# Side-chain replacements in a nanobody designed against an Integrator subunit 1 protein

The target was the Integrator complex subunit 1 R4 domain-containing protein from Strongyloidea.

Target sequence: MDNIHLRMNMAEMAFQHDEIIDDMEFAIRRFSECCDQLVPHVIRLMYSPIESIRASAFGFAIEIINQKPQTRTQLKEAYINRMRSNDLDVSRQAITFLPEFVKSCIATADELIEAALHCSTRRNALNDVSDYIVEAMSVLSQRSDEDAQNSDAKKDLKKGIHEEGEIS

Starting nanobody, numbered sequentially along the chain: DVQLQASGGGSVQAGGSLRLSCVASQNVEDFKKVGWYRQVPGSQRERVALIYYGWIDYAGSVEGRFTISRDNAKNSIYLQMNNLKPEDSAVYYCRAYKGDSYWGQGTQVTVSS

This is the structural model for those sequences.
């Protein structure tokens, strides 16, 4: 059960078989020290034709980022690519995870929120996910409040040219 | 260890509504995944509704009629069931995931024609 090859095999099987999703999630979560080795498999699962498998992939990505921060850039990029999918059902689903991705990638939260805003405004069919974007902005605003003791004096260049507030 | 207490079941006529509640012994905000399942005697439990982070999913047979929600302030998970049909009669169980998964004790829903 703790063998990484078994977990990789279950991730591969789950791409087409949502009936094993609970078993896959249980097996993957017991692999903590090498969870970054699952990154390619988690990214592949983001492309599953099964909505529930894609949901698990987004959830695993968040968990891996939180445990192994060095995986953040790769998993964030993969997540952004799914938000930008031409398949509106995939884009909608991905945006429902945005607040949690912002929490896990707080240093680059503006990139995540900008990507979601771009998808929402250019694809009027995504109006039903706007609450998740608002929630993600609220997460960023809370982080800015926690950093307030080192206000604008610590960060130069912030008065600049950004089209939207980089940090709330 | 997590304990879940389900309530709100009862008997209603077809077309009626019920609201199920599930109160957690720990902060419900900590659960990544919460859901409602139902079981008719002699069958396996089937998933009715699920929240996973922000994503929500419904079984096709209840979509448009049932609404799952979560209230972190009250440590509660809800299932609003509208336009109930006799085939919705079952024992309803809440489930929460935190490393392992945890089940409520169930609450009976009976819909008469």

All structures and binding effects were computed from models of the complex, not measured.

## 1. Y53->T/G54->N

When introduced into the starting binder, the CDR2 replacements Y53->T/G54->N were predicted to impair binding severely. Binder Y53 had rested against target G59, I62, F97 and E100, while the G54 backbone hydrogen-bonded to target Y132. The variant could not be placed reliably on the target. Losing the aromatic ring or adding bulk at the glycine could each have been responsible, and the starting design remained the incumbent.

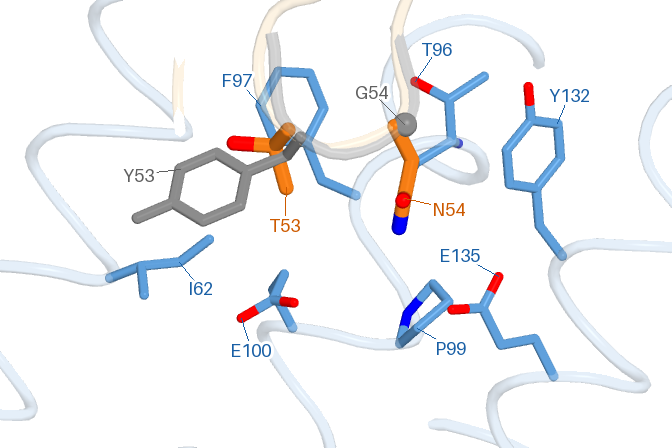
Y53->T/G54->N laid onto the earlier pose near target I62, F97, E100 and Y132, with old side chains gray, new ones orange and target residues blue. Throughout, dashed lines are the polar contacts of just the one model drawn; a bond that most other predictions lack is treated as absent in the text.

## 2. I56->R

Under I56->R in CDR2, predicted affinity for the target went up. The isoleucine had made no stable contact, whereas the arginine hydrogen-bonded to target Y132. Binder K32 also gained a salt bridge to target E100. A long hydrogen-bond donor probably suited this position because it could engage a tyrosine that the shorter, nonpolar residue left unused. This variant became the incumbent.

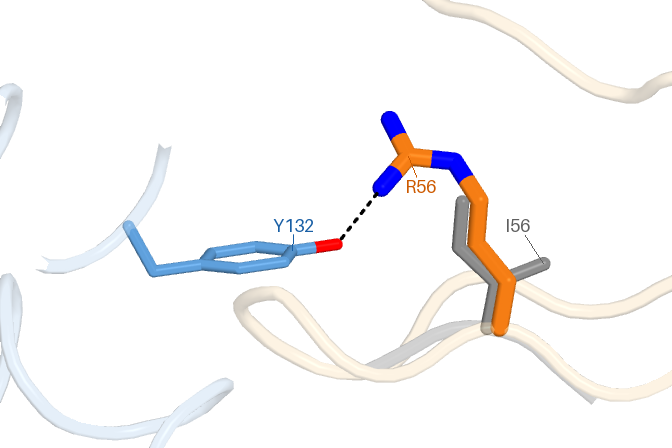
I56->R beside target Y132.

## 3. Y97->R/K98->N

The computed change in binding for the CDR3 replacements Y97->R/K98->N was an increase. Neither original residue had engaged the target consistently. Binder R97 now lay against target D22 and formed a salt bridge with it, while N98 hydrogen-bonded to target R29. Binder Y52 also gained a hydrogen bond to target E25.

A cation suits an aspartate, and a neutral amide is a more natural partner for arginine than lysine is, but this variant could not apportion the gain. Both replacements joined R56 in the new incumbent.

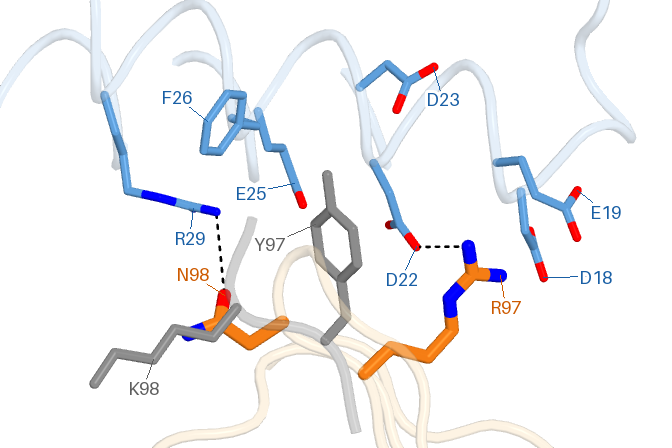
Y97->R/K98->N with target D22, E25 and R29.

## 4. W55->Y

According to the structural model, W55->Y in CDR2 greatly decreased binding. The tryptophan had hydrogen-bonded to target E51 and packed against E51, S52, A55, Q93 and F97. Tyrosine preserved most of that packing but lost Q93 and the hydrogen bond. Aromatic character alone therefore seemed insufficient, and the breadth of the indole and the placement of its NH probably mattered. The incumbent kept W55.

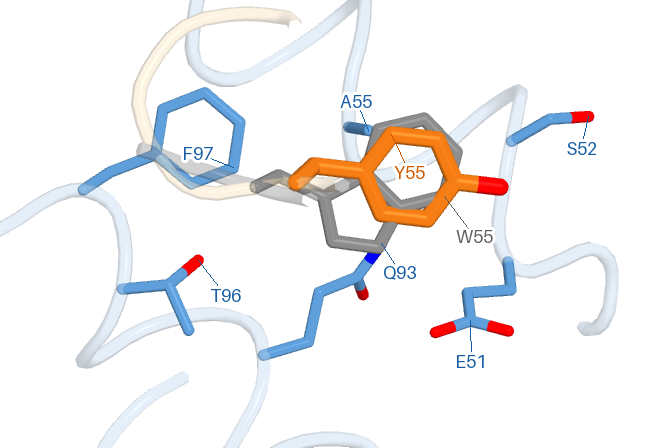
W55->Y among target E51, S52, A55, Q93 and F97.

## 5. W55->T

Introducing W55->T was predicted to weaken binding markedly. No dependable binding pose emerged, so the new contacts could not be assessed. A small, branched threonine was presumably unable to span the surface that tryptophan had covered, from target E51 to F97. The replacement was discarded.

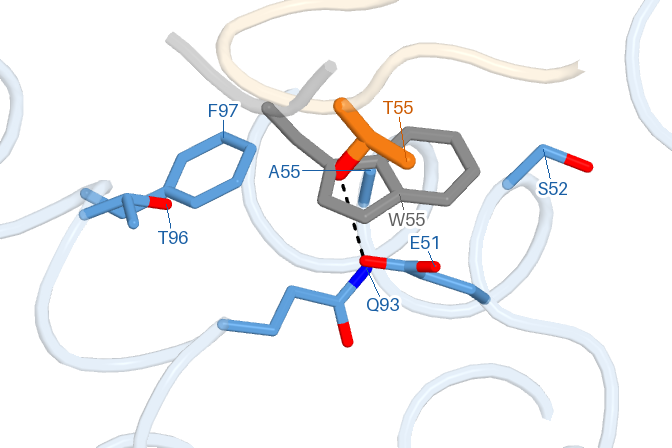
W55->T with target E51, A55, Q93 and F97.

## 6. R97->G

Under R97->G in CDR3, modelled affinity held roughly steady. Glycine gave up the packing and salt bridge with target D22, while binder N98 gained a backbone hydrogen bond to target R29. Either the salt bridge contributed little or the new bond offset its loss. The earlier CDR3 gain may thus have owed more to N98, or to removing the original side chains, than to arginine itself. The incumbent retained R97.

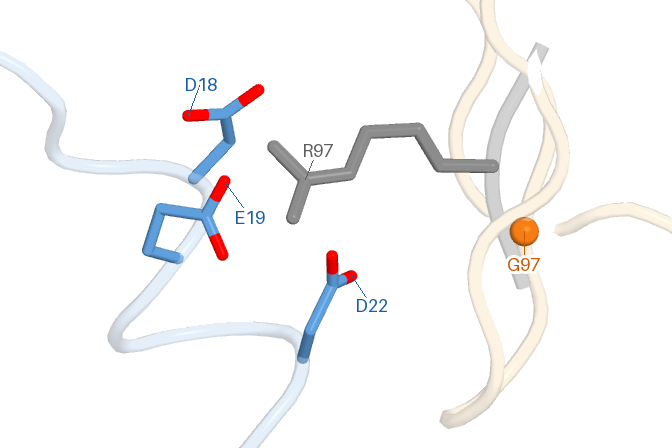
R97->G near target D18, E19 and D22.

## 7. Y53->R/R97->F

For Y53->R/R97->F, the predicted effect was a large decrease in binding. In the incumbent, binder Y53 packed against target G59, I62, F97 and E100 and also hydrogen-bonded to E63, while binder R97 paired with target D22. The variant had no credible pose. Because position 97 had tolerated glycine, placing a charge against the partly hydrophobic site of Y53 was the likelier cause, although a harmful phenylalanine could not be excluded. Neither replacement was kept.

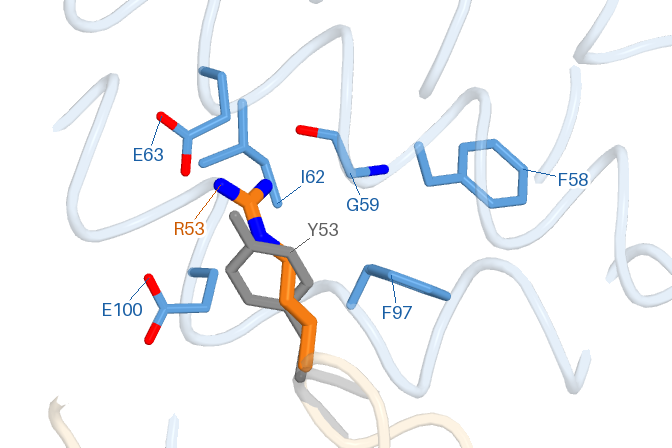
Y53->R laid onto the earlier pose among target G59, I62, E63, F97 and E100.

## 8. R97->K

In the structural model, R97->K left binding essentially unaffected. Lysine still lay against target D22 but no longer formed the salt bridge. Together with the glycine result, this suggested that the ion pair was dispensable. The incumbent was unchanged.

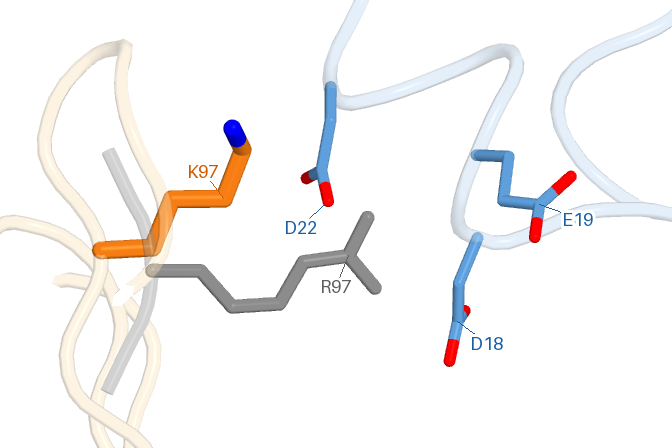
R97->K beside target D18, E19 and D22.

## 9. Y52->L/R56->H

When introduced into CDR2, Y52->L/R56->H was predicted to impair binding substantially. Binder Y52 had hydrogen-bonded to target E25 and packed against E25, A55, G59 and F97. Leucine reached only A55 and F97, and the shorter histidine lost the hydrogen bond from position 56 to target Y132. A new salt bridge between binder R97 and target E25 evidently did not compensate. Either replacement could have contributed, and both were dropped.

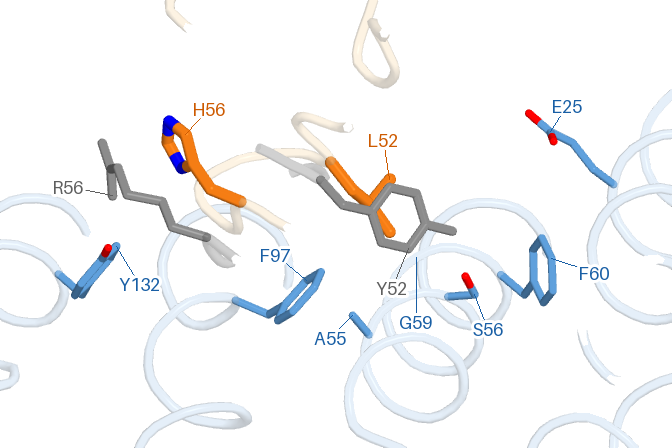
Y52->L/R56->H with target E25, A55, G59, F97 and Y132.

## 10. Y52->Q

Under Y52->Q, computed affinity fell sharply. Glutamine hydrogen-bonded to the backbone of target A55 but lost the tyrosine's packing and its bond to target E25. Binder W55 also lost its hydrogen bond to target E51. Binder K33 gained a salt bridge to target E25, and N98 a backbone hydrogen bond to target R29, yet these polar contacts were apparently poor substitutes for a well-seated ring. The incumbent kept Y52.

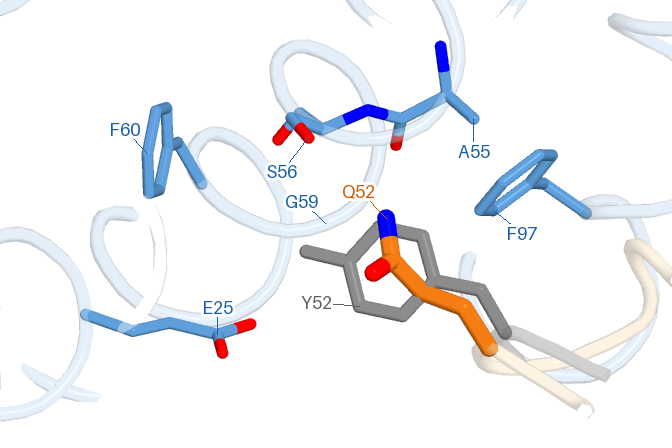
Y52->Q among target E25, A55, G59 and F97.

## 11. Y52->L

The modelled change in binding for Y52->L alone was a large decrease. Leucine again touched target A55 and F97 while losing E25 and G59, showing that this replacement was damaging even with R56 intact. Since neither leucine nor glutamine sufficed, the site appeared to need a side chain combining a broad nonpolar face with a polar tip. The variant was set aside.

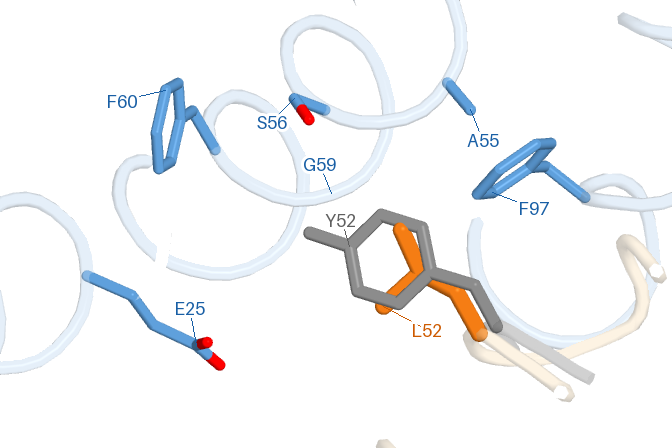
Y52->L with target E25, A55, G59 and F97.

## 12. K33->G

According to the model, K33->G in CDR1 made little difference to binding. The lysine had formed salt bridges with target D18 and D22, whereas glycine made no persistent contact. As at binder position 97, ion pairs with this acidic helical patch seemed to add little, perhaps because water competes well for such charges. K33 stayed in the incumbent.

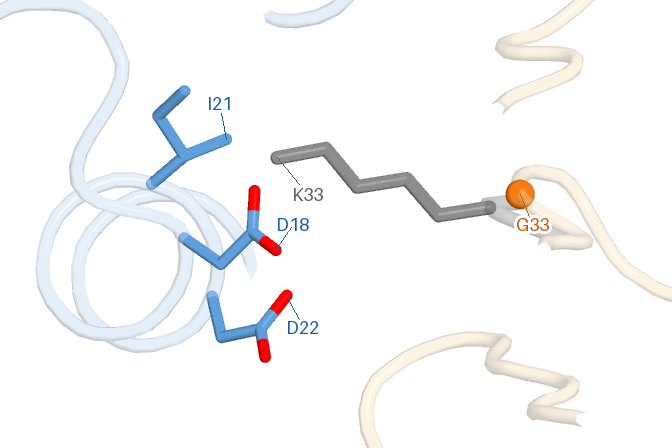
K33->G near target D18, I21 and D22.

## 13. Y53->N/W55->V

Introducing Y53->N/W55->V was predicted to impair binding heavily. The variant removed the aromatic side chains that had covered target G59, I62 and E100 on one side, E51, S52, A55 and Q93 on the other, and F97 between them. It could not be positioned with confidence. The smaller residues probably offered too little surface, although their separate effects were unresolved. The incumbent stood.

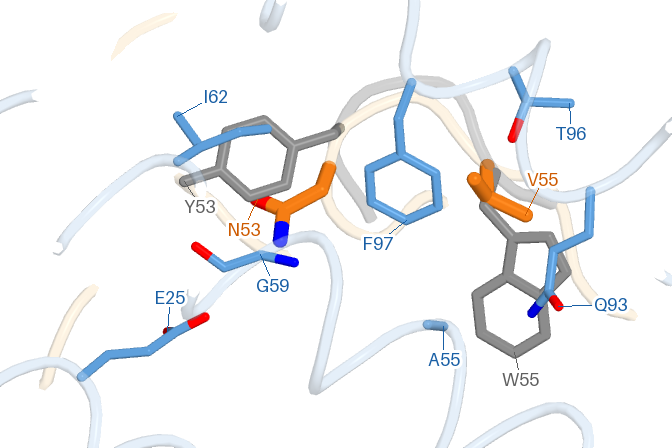
Y53->N/W55->V laid onto the earlier pose near target A55, G59, I62, Q93 and F97.

## 14. G54->A

Under G54->A, predicted affinity dropped steeply. Alanine packed against target Y132, but the backbone hydrogen bond that glycine had made to that residue disappeared. Such a large penalty for a methyl group suggested that the loop needed either the close approach or the backbone conformations that glycine permits. G54 was retained.

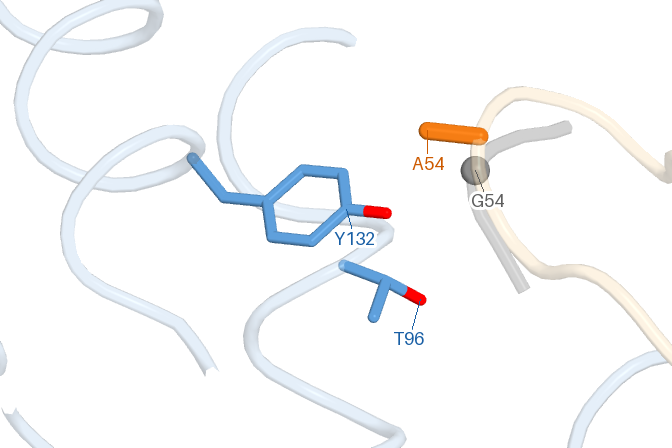
G54->A beside target T96 and Y132.

## 15. Y52->F/Y53->F

The computed effect of Y52->F/Y53->F was a large loss of binding. Binder F52 still packed against target A55, G59 and F97 but lost all contact with E25. Binder F53 kept target I62, F97 and E100 but lost G59 and the hydrogen bond to E63. Since only the hydroxyls had been removed, at least one of them appeared important, probably by tying its ring to a target glutamate. Both tyrosines remained in the incumbent.

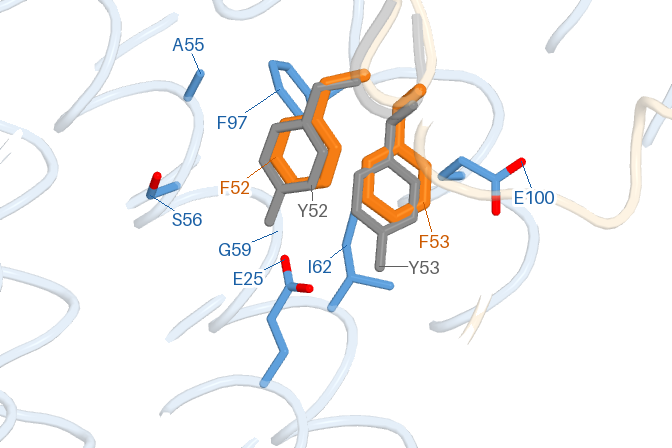
Y52->F/Y53->F with target E25, A55, G59, I62, F97 and E100.

## 16. E29->T/G54->S

According to the structural model, E29->T/G54->S strongly decreased binding. Binder E29, in CDR1, had only grazed target K103, and threonine made no lasting contact. Binder S54 kept the backbone hydrogen bond to target Y132 and added packing against it, so these contacts did not explain the loss. The alanine result pointed to a cost for any side chain at position 54, but binder K32 also moved near the like-charged target R29, and the causes were not separated. The incumbent was kept.

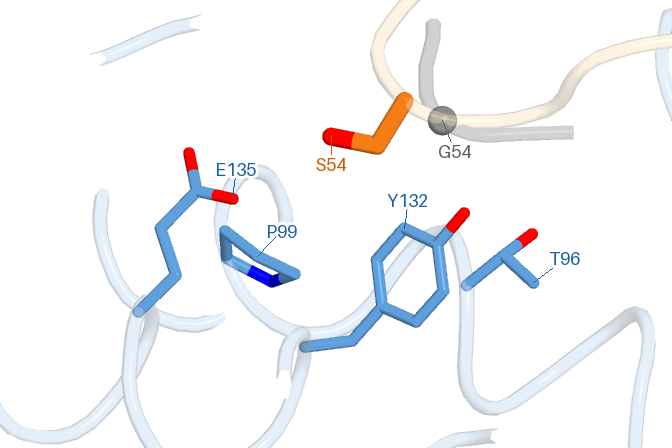
G54->S near target T96, P99, Y132 and E135.

## What the predictions favored

The best design was variant 3, carrying I56->R/Y97->R/K98->N. It was predicted to bind far better than the starting nanobody, with moderate confidence in the modelled interface.

Final sequence: DVQLQASGGGSVQAGGSLRLSCVASQNVEDFKKVGWYRQVPGSQRERVALIYYGWRDYAGSVEGRFTISRDNAKNSIYLQMNNLKPEDSAVYYCRARNGDSYWGQGTQVTVSS

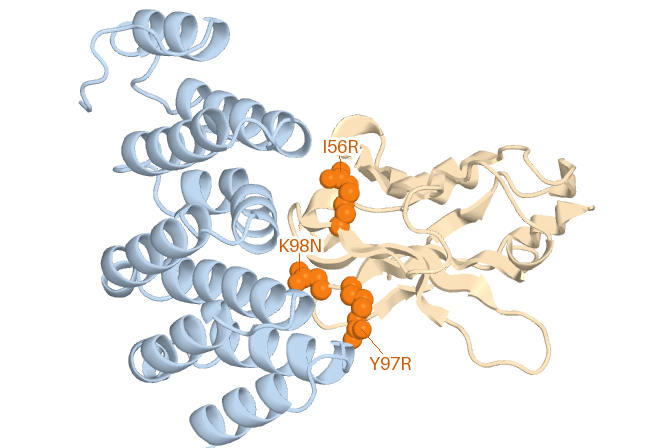
The final complex, with the target pale blue, the binder pale orange and side chains that differ from the start as orange spheres.

The predictions favored an intact CDR2 aromatic cluster against the target helices around A55, G59 and F97. Binder positions 52 and 53 were best served by tyrosines, with rings for packing and hydroxyls for target E25 and E63, although position 53 was never changed alone. Position 54 favored glycine, and position 55 tryptophan, which reached target Q93 and hydrogen-bonded to E51.

Around this core, the models favored a long hydrogen-bond donor such as arginine at binder position 56, facing target Y132. They also supported, less directly, a neutral polar residue at position 98, facing target R29. Binder K33, R47 and R97 paired with the target's D18 and D22 patch, but K33 and R97 were individually dispensable, and R47 was untested. The changes to avoid, on these predictions, were shrinking the CDR2 aromatics, removing both tyrosine hydroxyls and adding a side chain at position 54.